Designing a nanobody against a P-II nitrogen regulator

The target is a bacterial P-II family protein, a regulator of nitrogen metabolism. The site is a helical surface where glutamates lie beside alanines and a methionine.

Target sequence: MKKIEAVIKPFKIDDVKDALGEMGIDGMTITEVKGHGRQKGHTELYRGAEYVVDFVPKVKIEMVVSEERVEEAVQAICAAARTGKVGDGKIFISPVEQVIRIRTGERDQDAI

Starting nanobody: EVQLVESGGGLVQAGGSLRLSCVASGIDPDLDNMAWYRQPPGNERDWVATIAKKLILYADSVKGRFTVSRDNAKNTLYLQMNSLEPEDTATYYCWDSPNQIWGQGTLVTVSS

Modelled complex:
């Protein structure tokens, strides 16, 4: 089993959710985050002073999938989240040793 | 009961083409949530392509060479395979996600 973490532009979250839902991937967690990367900072005014803001809002969506579904999920996220511009984000894939559904005690494949 | 029957496999030379068919039958066949997988000899089953309501997705290894499509009037899912390579040799399976069922598979052999 693998955990997929996708850091994406916030306005793309519904498109990604819809794409994954069409594939039968429904169990996901969303976290609001701020990212610093290759996007240039932008200028804001604060109490009449101008300064550069280096962090931008992003959304992290995470889920666990079986090994055979990883490439399918990655392709779906990429297709739904891509704009072609800086800041489209990244996908991180990591192994998961165990999954346990809290309600039922189901484990691993039965929990996802 | 939904049943899936693949056909169109055979022996083809490298660079050639084949079209696979998957005829779905049952009370409520839904071609919008189906996929093609393949199992190379001695290896695990790999994802090839998915067709969903708003998305068509391909594995990187087949992108640009393979095309999935459907004919709802015939309840048939197709996989057009062009520019075939010896590593495309596998048994190809049709998968219906809502009913969690596989077809029997059709063998594709690509010779050099």
């Amino acid at each position: 089993m693998k955990k997929i973490e996708a850091v994406i532009k916030p306005f793309k979250i519904d498109d990604v959710k819809d794409a994954l839902g069409e594939m039968g991937i429904d169990g996901m967690t969303i976290t609001e985050v701020k990212g610093h990367g290759r996007q240039k900072g932008h200028t804001e005014l604060y109490r009449g002073a101008e300064y550069v803001v280096d962090f931008v809002p992003k959304v992290k969506i995470e889920m666990v999938v079986s090994e055979e579904r990883v490439e399918e999920a990655v392709q779906a996220i990429c297709a739904a989240a891509r704009t072609g511009k800086v800041g489209d984000g990244k996908i991180f894939i990591s192994p998961v040793e165990q999954v346990i559904r809290i309600r039922t005690g189901e484990r691993d494949q039965d929990a996802i | 009961e939904v049943q899936l029957v693949e056909s169109g496999g055979g022996l083809v030379q490298a660079g050639g083409s084949l079209r696979l068919s998957c005829v779905a039958s049952g009370i409520d066949p839904d071609l919008d949530n189906m996929a093609w997988y393949r199992q190379p000899p001695g290896n695990e089953r790999d994802w090839v392509a998915t067709i969903a309501k708003k998305l068509i997705l391909y594995a990187d290894s087949v992108k640009g060479r393979f095309t999935v499509s459907r004919d709802n009037a015939k309840n048939t899912l197709y996989l057009q395979m062009n520019s075939l390579e010896p590593e495309d040799t596998a048994t190809y399976y049709c998968w219906d996600s809502p009913n969690q069922i596989w077809g029997q598979g059709t063998l594709v052999t690509v010779s050099s």

All structures and effects on binding are computed, not measured. Numbering is sequential along each chain and follows no antibody scheme. Each mutant is made from, and compared with, the best design so far, called the template.

Initially, the nanobody binds in the model through CDR2 and its framework. Ala52, Lys53 and Lys54 meet target Glu22, Leu55 rests on target Ala19, Leu57 covers target Gln75 and Ala76, and Thr50 hydrogen bonds to target Glu72. Framework residues Trp47, Asp60 and Lys63 gather around target Gln75.

The mutant Leu55Ile/Tyr58Arg is predicted to bind much worse. Leu55 lies against target Ala19 and Tyr58 grazes target Gln75, but the mutant has no reliable bound structure, so altered branching and added charge cannot be told apart as causes.

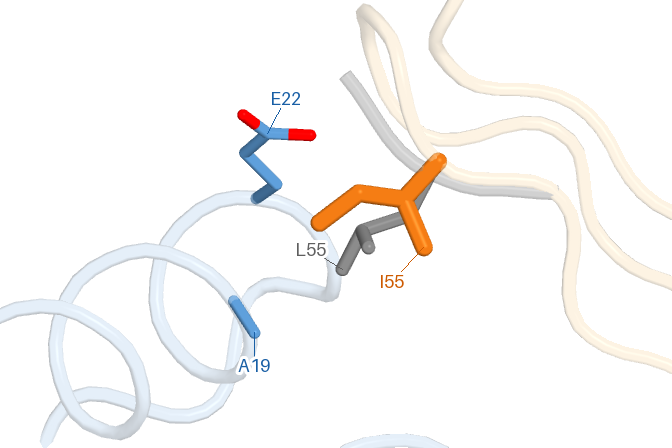
Leu55Ile is overlaid on the template pose near target Ala19 and Glu22, with the old side chain gray, the new orange and the target blue. Dashes in these pictures mark polar contacts in a single prediction; the description keeps to bonds found in a majority of the models.

Ala52Lys/Lys53Met is strongly disfavored by the calculation. Both original residues contact target Glu22, and the mutant cannot be placed with confidence. Although lysine complements glutamate in charge, it may be too long for the space alanine occupies.

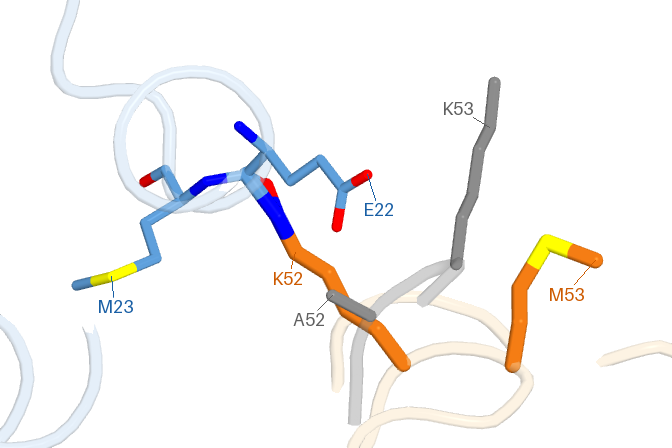
Ala52Lys/Lys53Met is shown with target Glu22 and Met23.

Asp32His/Lys53Arg is predicted to be harmless but no better, and the template stays. Neither residue at 32 holds a target contact. Arg53 keeps the backbone hydrogen bond to target Glu22, a kind of bond that need not depend on the side chain.

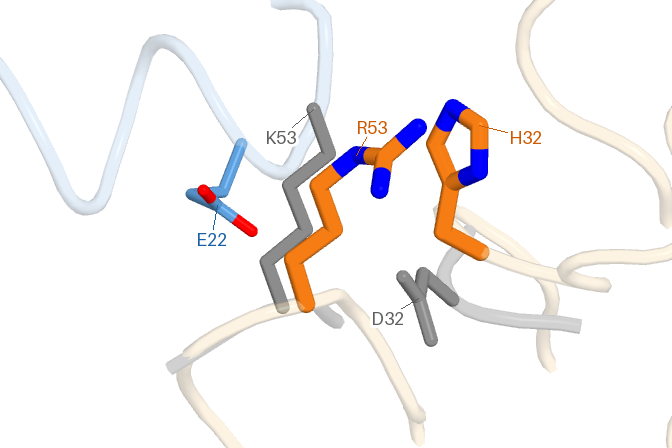
Asp32His/Lys53Arg is shown with target Glu22.

With Asn33Ser/Lys54Ser, the modelled interaction gets much weaker. In the template, Asn33 brushes target Glu22 while Lys54 packs against it and forms a backbone hydrogen bond. No dependable complex emerges for the mutant, perhaps because serine is too short to replace that packing.

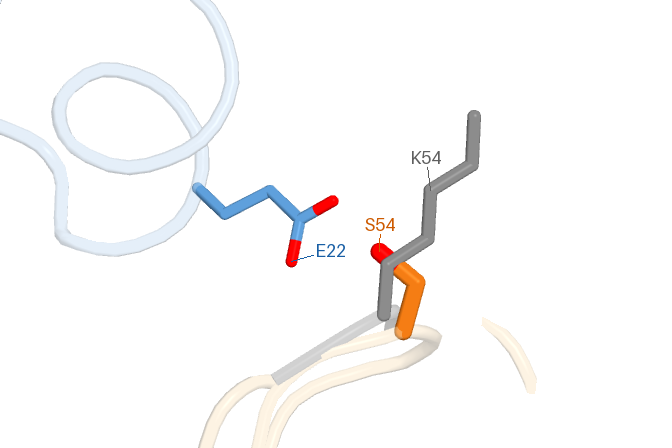
Lys54Ser is overlaid on the template pose beside target Glu22.

Ala52Thr/Leu57Ile is predicted to improve binding and becomes the template. Thr52 keeps the packing against target Glu22 and adds a hydrogen bond, while Ile57 reaches target Glu72 as well as Gln75 and Ala76. Leu55 gains contact with target Ala79, although Lys54 loses its backbone bond. A small hydroxyl donor suits a carboxylate, and a rebranched hydrocarbon may fit the helix better, so either mutation could be responsible.

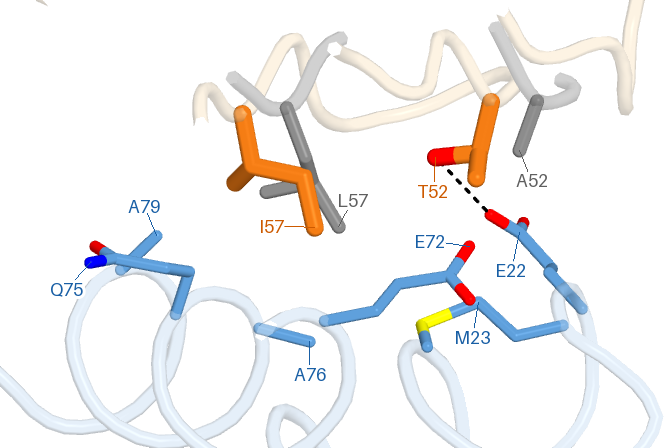
Ala52Thr/Leu57Ile is shown with target Glu22, Glu72, Gln75 and Ala76.

The calculation heavily disfavors Ile57Thr/Tyr58Phe. Thr57 retains target Gln75 but loses Glu72 and Ala76, whereas Phe58 stays as marginal as tyrosine. The smaller, more polar residue at 57 is therefore the likelier cause.

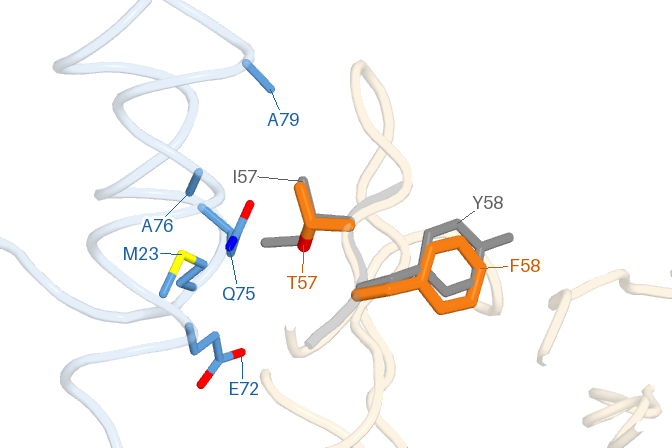
Ile57Thr/Tyr58Phe appears with target Glu72, Gln75 and Ala76.

With Asn33Ala/Ser97Tyr, the modelled interaction gets stronger, and both mutations are carried forward. In CDR3, Ser97 scarcely reaches target Met23, but Tyr97 packs against target Met23 and Glu72 and hydrogen bonds to the latter. Thr50 gives up its own bond to that glutamate and, with Ile57, settles onto the methionine. Tyrosine plausibly suits this mixed surface by offering both a ring and a hydroxyl. Ala33 remains peripheral, though its contribution cannot be separated.

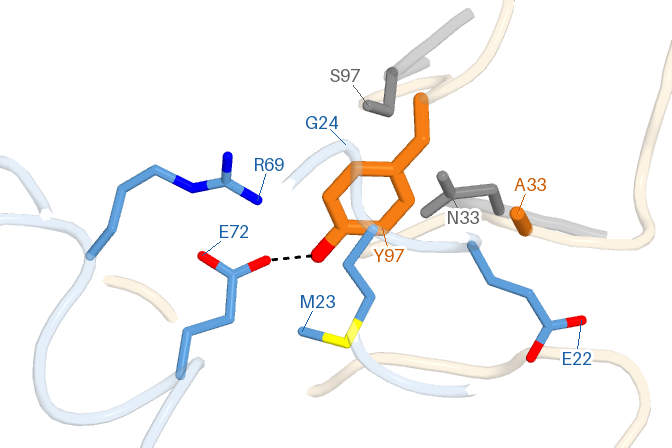
Asn33Ala/Ser97Tyr is shown with target Glu22, Met23 and Glu72.

Thr50Val/Tyr97Ala is predicted to be very harmful. Both original residues lie on target Met23, and the mutant has no trustworthy placement. Alanine lacks the ring and hydroxyl of Tyr97, but removing the hydroxyl of Thr50 may matter too.

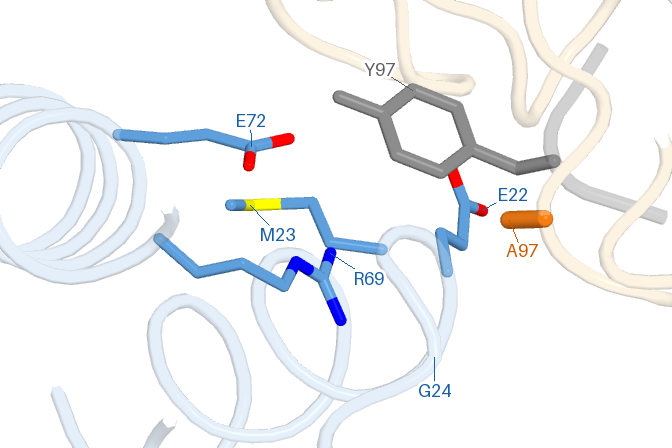
Tyr97Ala is shown with target Met23 and Glu72.

Lys53Ser/Leu55Tyr is predicted to impair binding severely. Lys53 now only skims target Glu22, while Leu55 sits against target Ala19 and Ala79. Tyrosine may be too bulky there, although the mutant complex is too uncertain to show this.

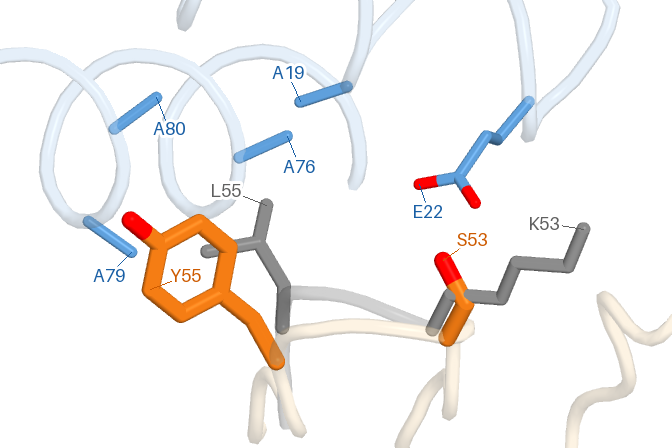
Lys53Ser/Leu55Tyr is overlaid on the template pose near target Ala19, Glu22 and Ala79.

For Thr52Tyr/Ile57Met, predicted binding is far worse. The mutations replace a compact hydrogen bond partner of target Glu22 and a branched side chain covering target Met23, Gln75 and Ala76. No clear binding mode remains, possibly because the large ring or the flexible methionine fits poorly.

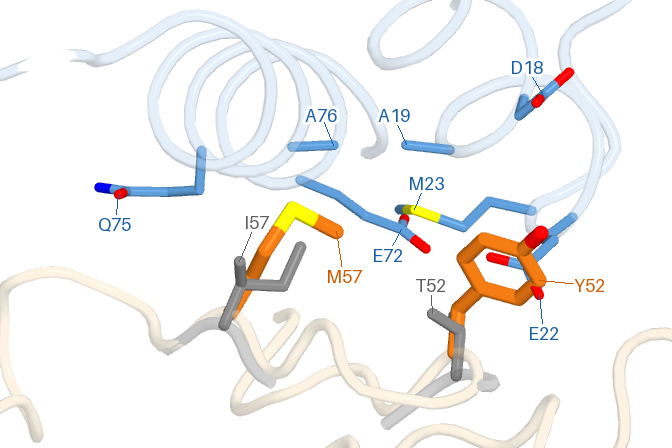
Thr52Tyr/Ile57Met is overlaid on the template pose near target Glu22, Met23, Gln75 and Ala76.

Lys53Arg/Ile57Leu makes the modelled interaction much weaker, leaving no reliable pose. Since Arg53 is tolerated in an earlier mutant, suspicion falls on position 57. Leucine serves there in the starting design, but the present packing around target Met23 may depend on the shape of isoleucine.

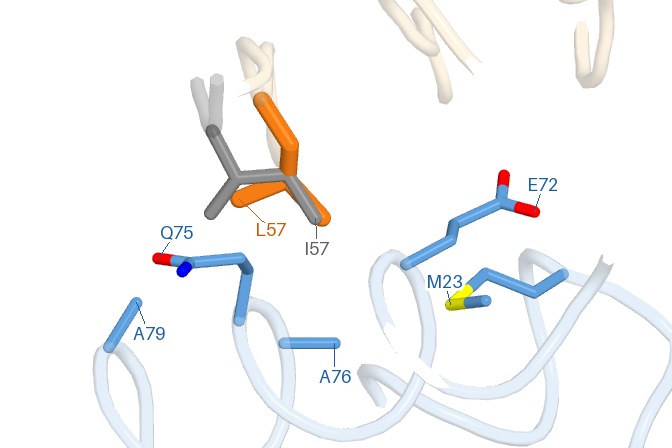
Ile57Leu appears with target Met23, Gln75 and Ala76.

Leu55Ser/Tyr97Trp is sharply disfavored by the calculation. Serine offers little hydrocarbon to target Ala19 and Ala79, and tryptophan lacks the hydroxyl that tyrosine presents to target Glu72. Either loss might explain why the mutant finds no convincing position.

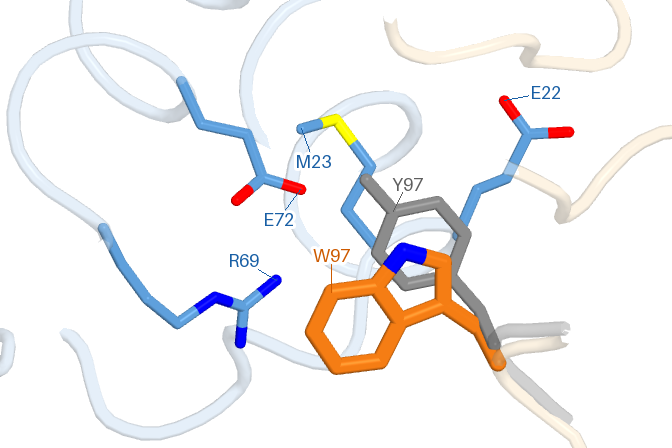
Tyr97Trp is overlaid on the template pose near target Met23 and Glu72.

Thr52Ser/Leu55Ile is predicted to bind far worse. The template's contacts with target Glu22, Ala19 and Ala79 give way to an uncertain complex, although both changes are conservative. Ile55 now features in two disfavored mutants, which suggests, without proving, that leucine's shape matters.

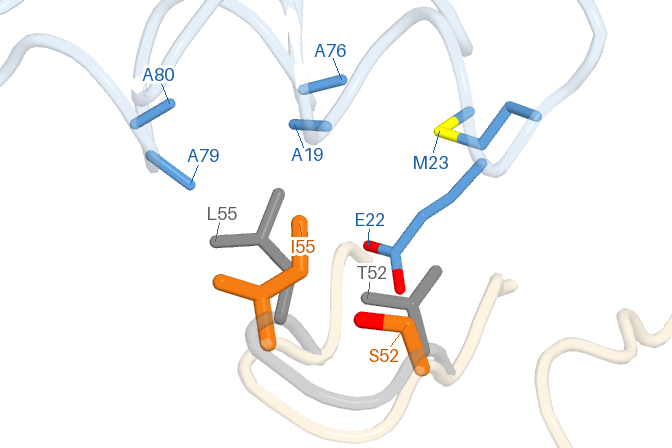
Thr52Ser/Leu55Ile is overlaid on the template pose near target Ala19, Glu22 and Ala79.

Tyr58His/Ala59His leaves predicted binding about the same and is not kept. His58 remains marginal, while His59 packs against target Glu71, which alanine hardly reaches. Asp60 loses its backbone hydrogen bond to that glutamate, so gains and losses may cancel.

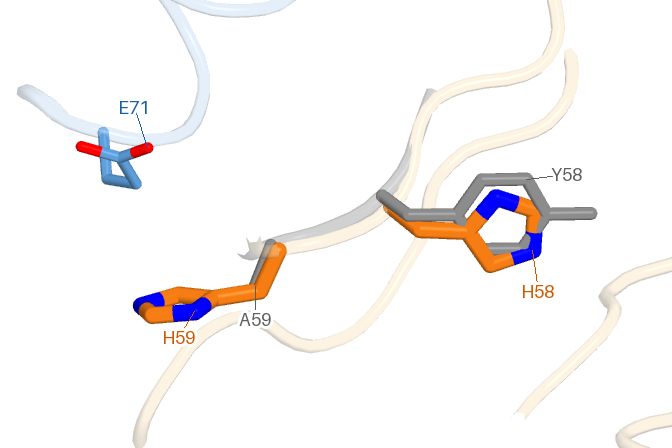
Tyr58His/Ala59His is shown with target Glu71.

Leu31Glu/Ile56Leu is predicted to be helpful and gives the new template. Neither original residue has a steady target contact; afterward, Glu31 in CDR1 just grazes target Glu22 and Leu56 still has none. Ala33 now packs against that glutamate, but Thr52 loses its hydrogen bond to it and Leu55 leaves target Ala19. These contacts do not explain the improvement.

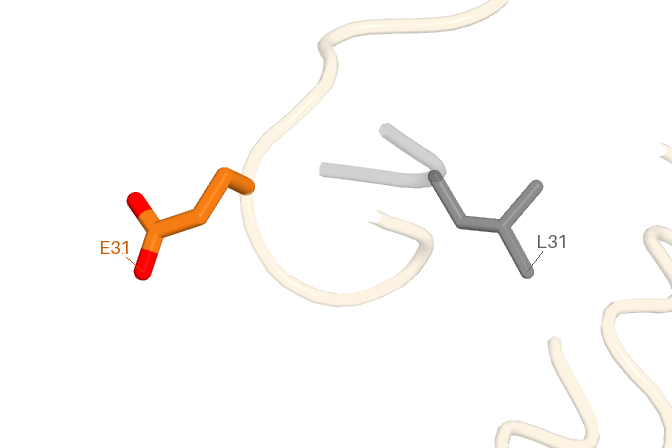
Leu31Glu is shown with the old binder overlaid on the new pose and no target residue close enough to draw.

Ala33Ser/Tyr97Ser is predicted to impair binding. Ser33 hydrogen bonds to the backbone of target Glu22, Thr50 and Thr52 regain their hydrogen bonds, and Lys54 forms a salt bridge with target Asp18. However, Ser97 makes only glancing contacts, and Thr50 and Ile57 also come off target Met23. The added polar contacts apparently cannot repay the lost packing.

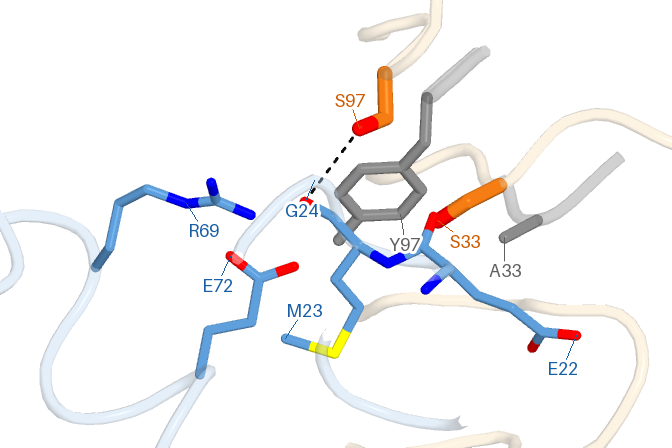
Ala33Ser/Tyr97Ser is shown with target Glu22, Met23, Gly24 and Glu72.

The best design carries Leu31Glu/Asn33Ala/Ala52Thr/Ile56Leu/Leu57Ile/Ser97Tyr. It has a confidently modelled interface and is predicted to bind far better than the starting nanobody.

Final sequence: EVQLVESGGGLVQAGGSLRLSCVASGIDPDEDAMAWYRQPPGNERDWVATITKKLLIYADSVKGRFTVSRDNAKNTLYLQMNSLEPEDTATYYCWDYPNQIWGQGTLVTVSS

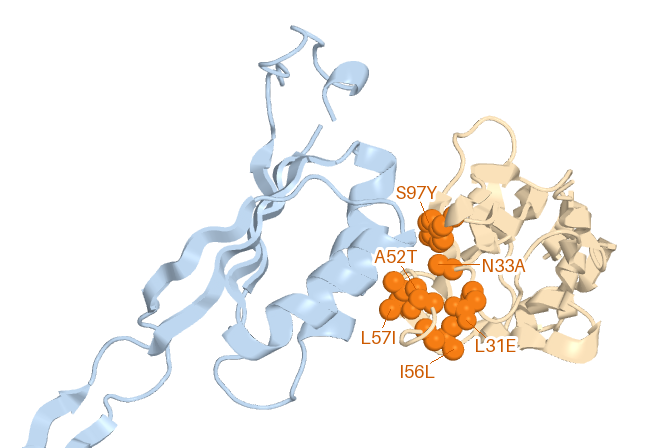
The final complex has the target in pale blue and the binder in pale orange, with side chains that differ from the start as orange spheres.

Against this target, the predictions favor close packing around target Met23 and the nearby alanines, with hydrogen bonds to the polar residues alongside. They favor tyrosine at binder position 97 to span target Met23 and Glu72, threonine at 50 and isoleucine at 57 to share the methionine, leucine at 55 against target Ala79, and compact residues at 33 and 52 near target Glu22. The unvaried framework completes the interface: Trp47 lies across target Glu71, Glu72 and Gln75, Tyr37 hydrogen bonds to target Glu72, and Asp60 and Lys63 bond to target Gln75.

The predictions disfavor long or bulky residues at 52, reshaping Leu55 or Ile57, and trading the packing of Tyr97 for scattered polar contacts. Because every mutation is tested with a partner, these preferences for single positions remain inferences.